Nanobody substitutions against a nucleoside triphosphate pyrophosphatase

The target is a nucleoside triphosphate pyrophosphatase from Actinomycetota.

Target sequence: MSFPVILASASPARLMLLRSQNIKPIVIASEINEKEIEAQYKNSATEVIVKVLSIAKANYVLNNNVSLNNGILIAADSMLEFNSQSLGKPLNAENAIARWQQMRGKTGILHTGHTVIRLDNKQTITRVISTKVEFANVDDQEILDYVATTEPLYVAGAFTIDSLGAAFVKQVHGDHSNVVGLSLPALREIVRELGLSWTSLWEMA

Starting nanobody: QVQLQESGGGLVQPGGSLRLSCAASGSISLFKGMGWYRQPPGKQREWVATISSDGETGYADSVKGRFAISRDNAKNTVYLQMNDLKPEDTAVYYCNAHEYGRASWGQGTQVTVSS

The predicted pose of the binder on its target:
């Protein structure tokens, strides 16, 4: 019998991160309007934005699934801070190319907000983890080729560290899984603070 | 590999509406994103709209306010609702999806807007 884990995220990367840890979550994606919330917090630090979004996603799933009363619920949101701006998804090739032209050879900060709810008592812990990312000095043709795959269009910061974009990241200073989409070390600490064992989340053989 | 099949194209008068559908052979909940592109007669293919896995949307300026992209994960389908159509919207419309580190494309559906 597996300990119930709800992943309140539509991110394939976050699902695969948990599965790499022998955790088999039930995915229940939130339907919050992220753009509306981001606009409301447009003058806030990136850490505040990802914190608020992770809370909103967790509460949406909890409030719309009243039968959830056992296990834990994990919600998260990630944004790249670059040149003091919070960068979302490019969504088209022109934007992705322009961002890489600015980012190459430089450094950004990947922020991930984590909100975890222990479902039996509703105890809630929110934590933002920030990780510095150095980008390689990617040439113009490499940028065009990468953007042509459409991969950078759909991810915050226009890169992936767990797929094709990995070769274009020169260095990560700190928590690698945080850049992928969830800080596994932070999740372990949060689970322990909720009075649970990280290894109790592992799927039984 | 995912296969994409567009439908819903046709002939329409200026000011009319059409809804395009793009059915995927696999679960679109696993894709990072999907989009619509078009190739007008004698021109290069151009971006129209995109939608990410978490529902964030983007639109080309030429269609903003007139077109709406949406997705239905249960039906593995992405839609393009096209309103207030103009002759310059005449094109072959292509669906695109990102999966497994590469893009997949449909074969296209013709939209013709003529008075």
């Amino acid at each position: 019998m597996s300990f119930p884990v709800i992943l309140a995220s539509a991110s394939p990367a976050r699902l695969m991160l948990l599965r790499s840890q022998n955790i088999k979550p039930i995915v229940i994606a939130s339907e919050i309007n992220e753009k509306e919330i981001e606009a409301q917090y447009k003058n806030s630090a990136t850490e505040v934005i990802v914190k608020v979004l992770s809370i909103a996603k967790a509460n949406y799933v909890l409030n719309n699934n009243v039968s959830l009363n056992n296990g834990i619920l994990i919600a998260a949101d990630s944004m790249l801070e670059f040149n003091s701006q919070s960068l979302g998804k490019p969504l088209n090739a022109e934007n992705a190319i322009a961002r890489w032209q600015q980012m190459r050879g430089k450094t950004g900060i990947l922020h991930t907000g984590h909100t975890v709810i222990r479902l039996d008592n509703k105890q809630t812990i929110t934590r933002v983890i920030s990780t510095k990312v150095e980008f390689a000095n990617v040439d113009d043709q490499e940028i065009l080729d990468y953007v042509a795959t459409t991969e950078p269009l759909y991810v915050a910061g226009a890169f992936t560290i767990d797929s094709l974009g990995a070769a274009f990241v020169k260095q990560v200073h700190g928590d690698h899984s945080n850049v992928v989409g969830l800080s596994l070390p932070a999740l372990r600490e949060i689970v322990r603070e909720l009075g649970l064992s990280w290894t109790s989340l592992w799927e039984m053989a | 590999q995912v296969q994409l099949q567009e439908s819903g194209g046709g002939l329409v008068q200026p000011g009319g509406s059409l809804r395009l559908s793009c059915a995927a052979s696999g679960s679109i909940s696993l894709f990072k994103g999907m989009g619509w592109y078009r190739q007008p007669p004698g021109k290069q293919r151009e971006w129209v709209a995109t939608i990410s896995s978490d529902g964030e949307t983007g639109y080309a300026d030429s269609v903003k306010g007139r077109f709406a992209i949406s997705r239905d994960n249960a039906k593995n389908t992405v839609y393009l609702q096209m309103n207030d159509l103009k002759p310059e919207d005449t094109a072959v419309y292509y669906c695109n999806a990102h999966e497994y580190g590469r893009a997949s494309w449909g074969q296209g559906t013709q939209v013709t807007v003529s008075s």

All structures and binding outcomes here are computed predictions, not measurements.

The first candidate puts S29R/S52A/D54P into the starting nanobody, our initial template. Ser29 grazes target Ala10 and Pro12, Ser52 rests against target Lys89, and Asp54 forms a salt bridge with that lysine. Relative to the template, the set seems to strongly disfavor complex formation in the model. No reliable pose emerges, so the lost salt bridge and a proline-constrained loop are only suspects.

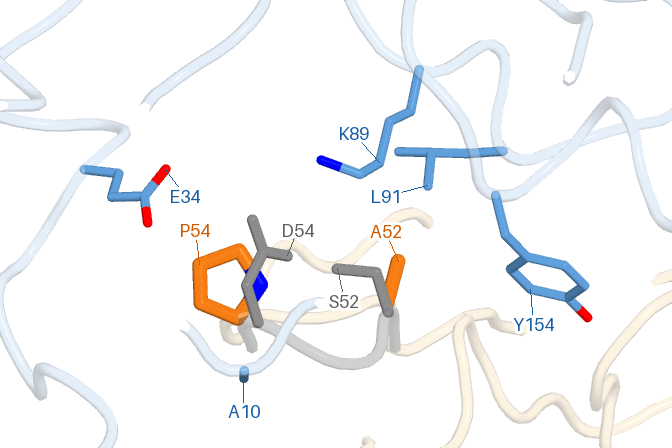
D54P and S52A near target Glu34 and Lys89, with old side chains gray, new ones orange and target residues blue. Each close-up shows one of several predicted models, with close polar atoms joined by dashes; the discussion ignores those that don't recur across predictions.

G33W/R102S replaces Gly33, which brushes target Tyr154, and Arg102, which brushes target Thr149. Due to this pair, the predicted interaction is severely undermined. The nanobody cannot be placed with confidence. Tryptophan may not fit where glycine sat, though neither substitution is tested alone.

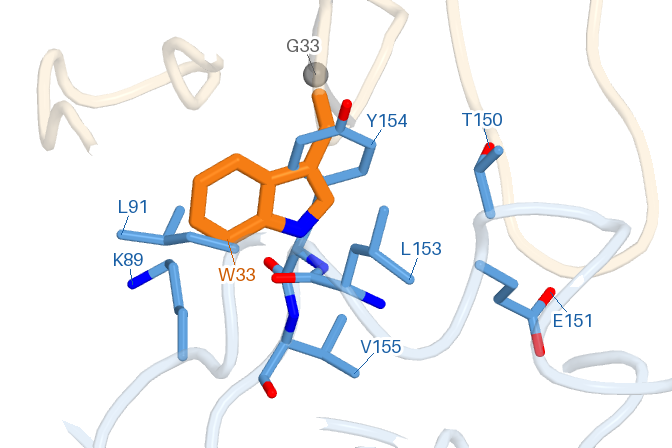
G33W overlaid on the template's pose, near target Leu153, Tyr154 and Val155.

G33S/S52R/E56P changes Gly33 and Ser52 along with Glu56, which lies against target Leu91 and forms salt bridges with target Lys35 and Lys89. For this candidate, computed binding strength shrinks sharply. There is no dependable pose, but removing an acid and adding arginine beside lysines is plausibly a poor electrostatic match.

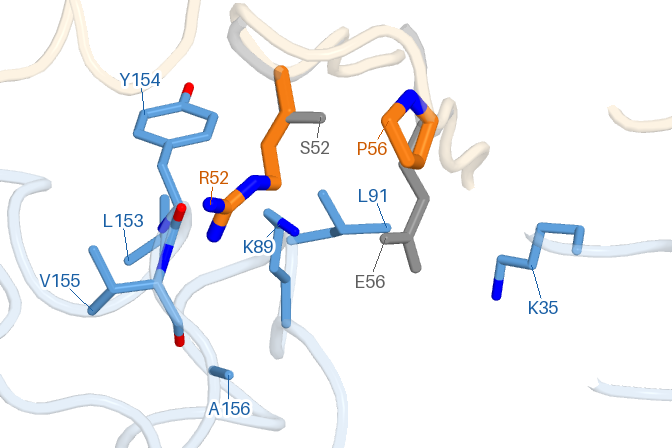
S52R and E56P overlaid on the template's pose, near target Lys35, Lys89 and Leu91.

I51M/S52G alters two CDR2 residues: Ile51, in faint contact with target Tyr154, and Ser52, against target Lys89. If it goes ahead, the template is expected to be the better binder. Met51 stays marginal, while Gly52 loses the Lys89 contact. Position 52 may need a side chain for packing or loop stability, although methionine could share the blame.

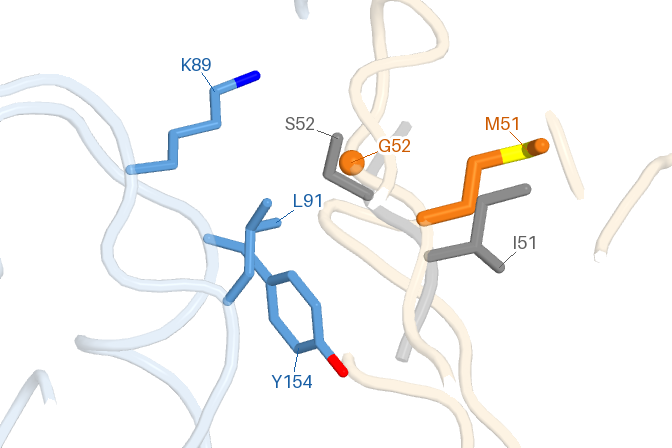
S52G and I51M with target Lys89, Leu91 and Tyr154.

D54L/G58S/G101K replaces Asp54, the partner of target Lys89, along with Gly58, which skims target Leu91, and Gly101, which skims target Glu151 and Leu164. Relative to the template, it is predicted to heavily disfavor complex formation. The pose is too uncertain to read. Both candidates lacking Asp54 do badly, which hints that its salt bridge matters, but each carries other substitutions.

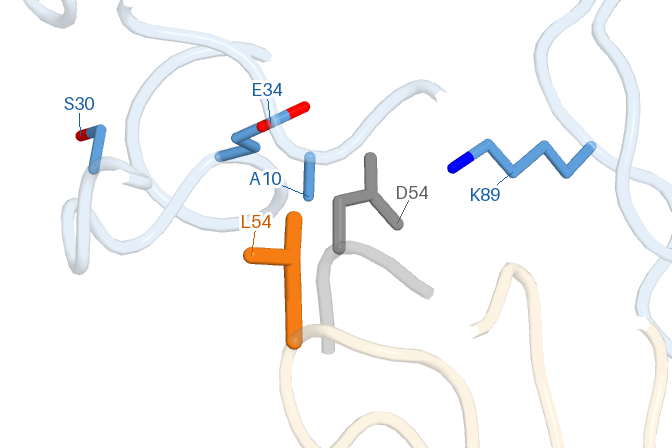
D54L with target Ala10, Glu34 and Lys89.

S52A alone removes the hydroxyl from the serine that meets target Lys89. Due to this substitution, the modelled interaction is reinforced, and the candidate becomes the template. Ala52 sits against the same lysine, so the contacts do not explain the gain. Perhaps alanine preserves the packing without the cost of burying a polar group. The first candidate's trouble therefore probably lies with S29R or D54P.

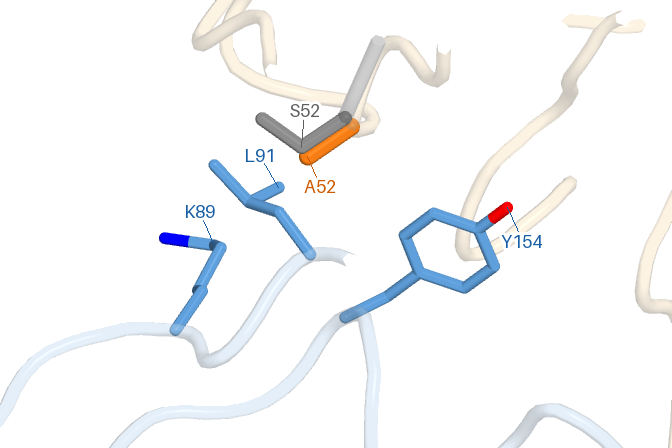
S52A with target Lys89, Leu91 and Tyr154.

G58D/H98A/G101Y changes two glycines at the edge of contact and His98 in CDR3, which hydrogen-bonds to target Thr149 and Thr150 and leans on target Glu151 and Tyr154. For this candidate, predicted binding strength grows, and all three substitutions are carried forward. Asp58 lies against target Leu91 and hydrogen-bonds to target Asn92, Ala98 still meets target Thr150 and Tyr154, and Tyr101 rests on target Ser163. New hydrogen bonds also link the nanobody's Met34 backbone, Asn96 and Tyr100 to target Tyr154, Thr150 and Asp162, respectively. A smaller residue at 98 may let its neighbors settle closer, but no single substitution can be credited.

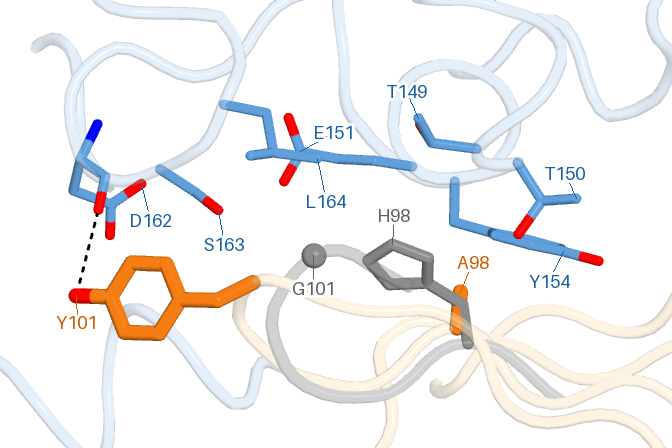
H98A and G101Y with target Thr150, Tyr154 and Ser163.

S29A/K32F, in CDR1, replaces the peripheral Ser29 together with Lys32, which lies along target Glu151 and Tyr154. If it goes ahead, the template is expected to be outperformed as a binder, so this candidate takes its place. Ala29 remains peripheral, whereas Phe32 keeps both of the lysine's partners and adds target Pro12, Val155, Thr160 and Ser163. The ring likely fills a partly hydrophobic pocket, although the pair is only tested together.

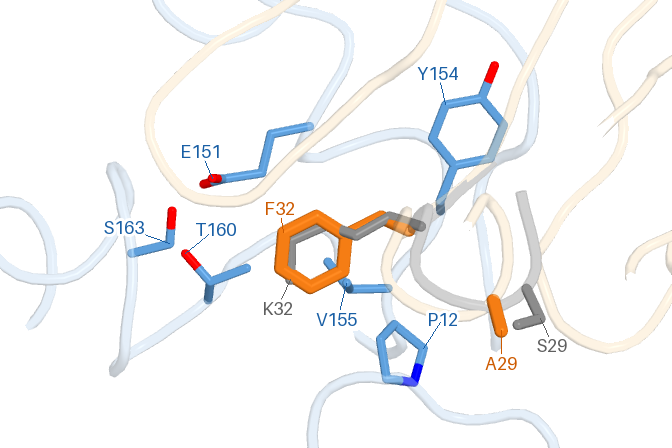
K32F and S29A with target Pro12, Tyr154, Val155 and Thr160.

F32I exchanges that ring, seated between target Pro12, Tyr154 and their neighbors, for a branched aliphatic side chain. Relative to the template, it seems to disfavor complex formation in the prediction. Ile32 keeps target Pro12, Glu151 and Tyr154 but misses Val155, Thr160 and Ser163, and the hydrogen bonds from nanobody Asn96 and Tyr100 disappear. Hydrophobicity alone appears insufficient without the ring's reach and flat shape.

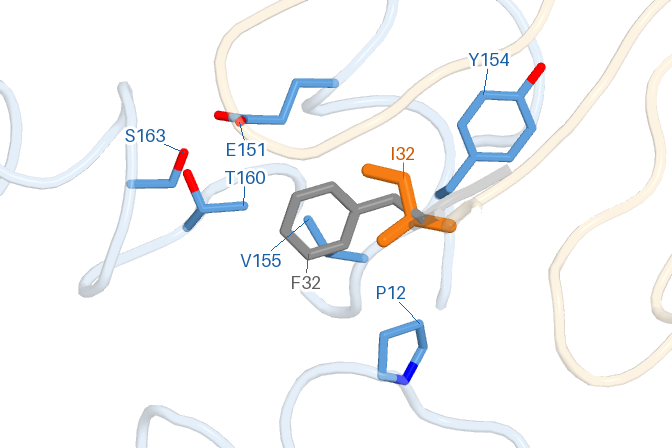
F32I with target Pro12, Tyr154, Val155 and Thr160.

F32Y/D58S adds a hydroxyl to the same ring and shortens Asp58, the hydrogen-bond partner of target Asn92. Due to the pair, the computed interaction is undermined. Tyr32 loses target Glu151 and Ser163, Ser58 loses the bond to Asn92, and nanobody Glu56 gives up its salt bridge to target Lys89. The pocket may have little room for a hydroxyl, or the loss at 58 may be responsible.

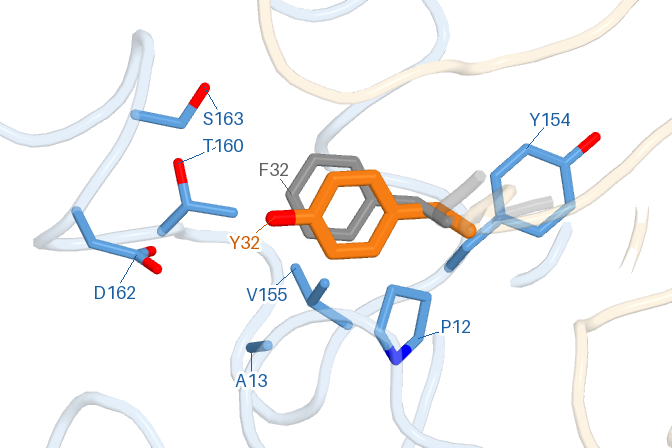
F32Y with target Pro12, Tyr154, Val155 and Ser163.

Y100N replaces the CDR3 tyrosine that hydrogen-bonds to target Asp162 and lies against target Ser163. For this candidate, predicted binding strength shrinks greatly. Asn100 makes no lasting contact, and nanobody Phe32 loses target Glu151, Thr160 and Ser163. Asparagine is probably too short, and the tyrosine may also help seat Phe32.

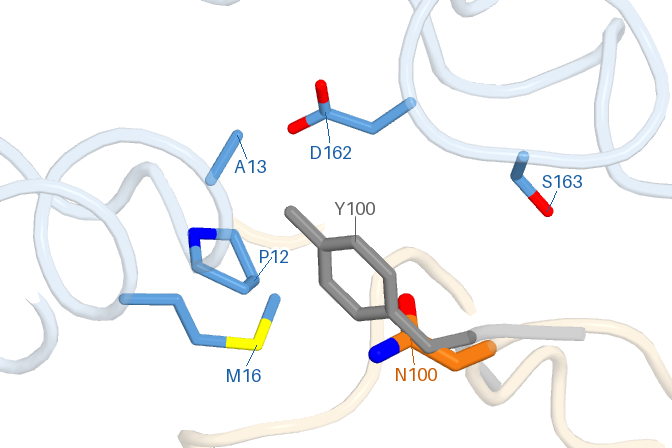
Y100N with target Asp162 and Ser163.

S53V changes the CDR2 serine that hydrogen-bonds to the backbone of target Ala10. If it goes ahead, the template is predicted to remain the better binder. Val53 touches Ala10, but its side chain cannot form that bond, and nonpolar contact is apparently a poor replacement.

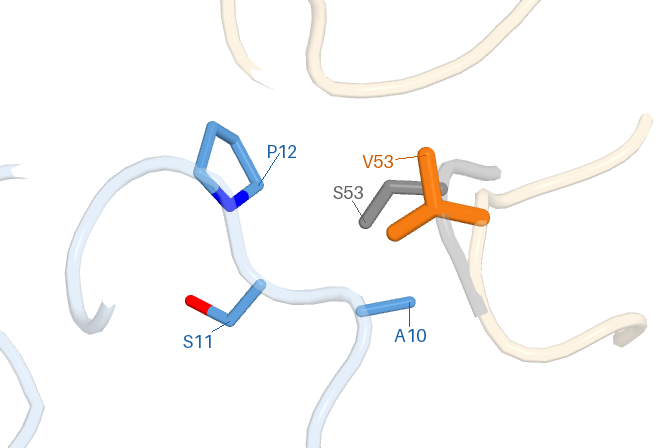
S53V with target Ala10, Ser11 and Pro12.

S53N/A98S/Y101F alters that serine again, plus Ala98, against target Thr150 and Tyr154, and Tyr101, against target Ser163. Relative to the template, the set seems to disfavor modelled complex formation. Locally little is lost: Asn53 keeps the bond to target Ala10, Ser98 hydrogen-bonds to Thr150, and Phe101 retains the tyrosine's contacts. However, nanobody Phe32 slips from target Glu151, Thr160 and Ser163, suggesting a shift in fit that cannot be pinned on one substitution.

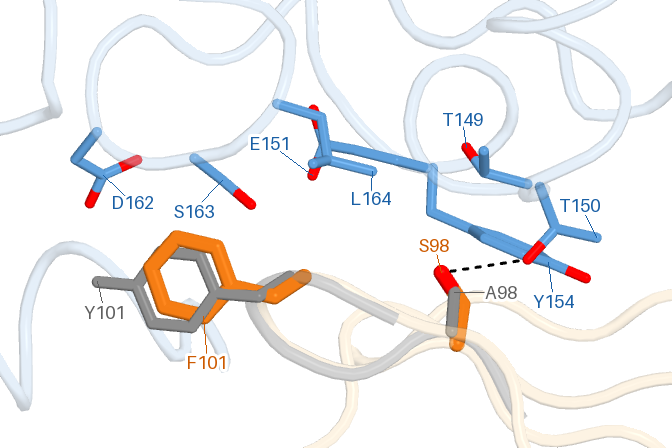
A98S and Y101F with target Thr150, Tyr154 and Ser163.

M34F/N96T replaces Met34, whose backbone bonds to target Tyr154, and Asn96, which bonds to target Thr150. Due to these substitutions, the predicted interaction is undermined. Phe34 preserves the backbone bond, but Thr96 has no consistent partner, and nanobody Phe32 again loses part of its pocket. Threonine may fall short of Thr150, or the bulkier residue at 34 may displace CDR1.

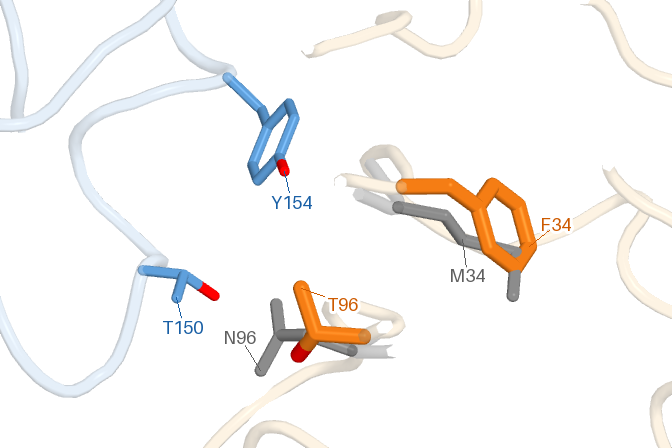
M34F and N96T with target Thr150 and Tyr154.

F32M/Y100F swaps the pocket-filling ring for a flexible chain and removes the hydroxyl from the tyrosine bonded to target Asp162. For this candidate, computed binding strength shrinks. Met32 reaches only target Glu151 and Tyr154. Phe100 touches target Pro12, Ala13, Met16 and Asp162 but makes no hydrogen bond. Its added packing apparently does not offset the combined losses.

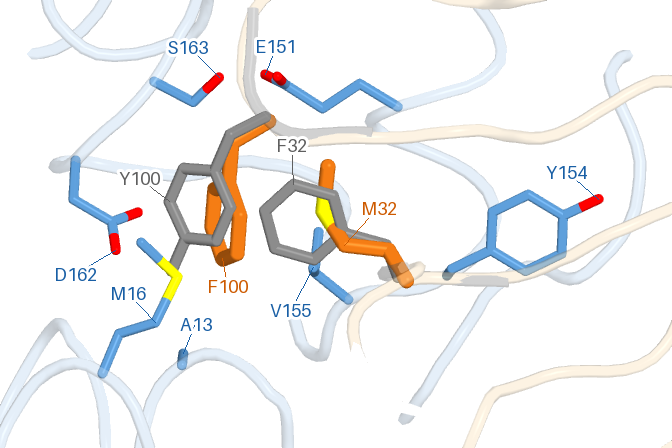
F32M and Y100F with target Met16, Tyr154 and Asp162.

The best design overall carries S29A/K32F/S52A/G58D/H98A/G101Y. It is predicted to bind far better than the starting nanobody, with a confidently modelled interface.

Final nanobody: QVQLQESGGGLVQPGGSLRLSCAASGSIALFFGMGWYRQPPGKQREWVATIASDGETDYADSVKGRFAISRDNAKNTVYLQMNDLKPEDTAVYYCNAAEYYRASWGQGTQVTVSS

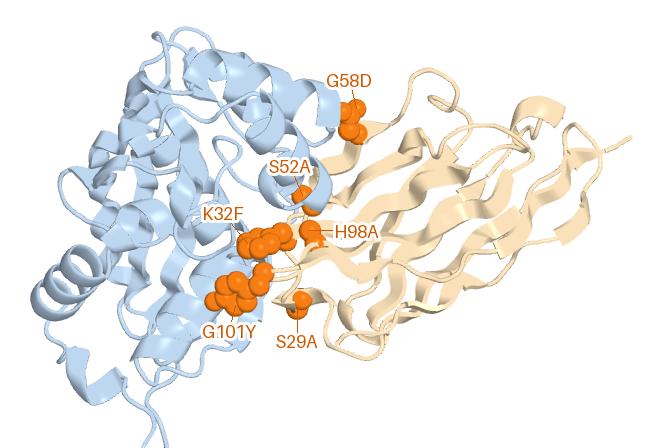
The whole final complex, with the target pale blue, the nanobody pale orange and the substituted side chains as orange spheres.

For this target, the predictions favor two aromatic anchors on the nanobody: Phe32 in the pocket around target Pro12, Tyr154, Val155 and Thr160, and Tyr100 bonded to target Asp162. In CDR2 they favor a small alanine at 52 against target Lys89 and a hydrogen-bonding serine at 53 facing target Ala10.

With less certainty, since the evidence comes from grouped substitutions, they favor acids at 54 and 56 for the target's lysines, Asp58 for target Asn92, Asn96 and a small Ala98 beside target Thr150, and Tyr101 on target Ser163. They argue against aliphatic residues at 32, a short side chain at 100 and valine at 53. Replacing Gly33 or putting proline in place of the CDR2 acids also looks risky, as every candidate that does so loses a reliable predicted pose.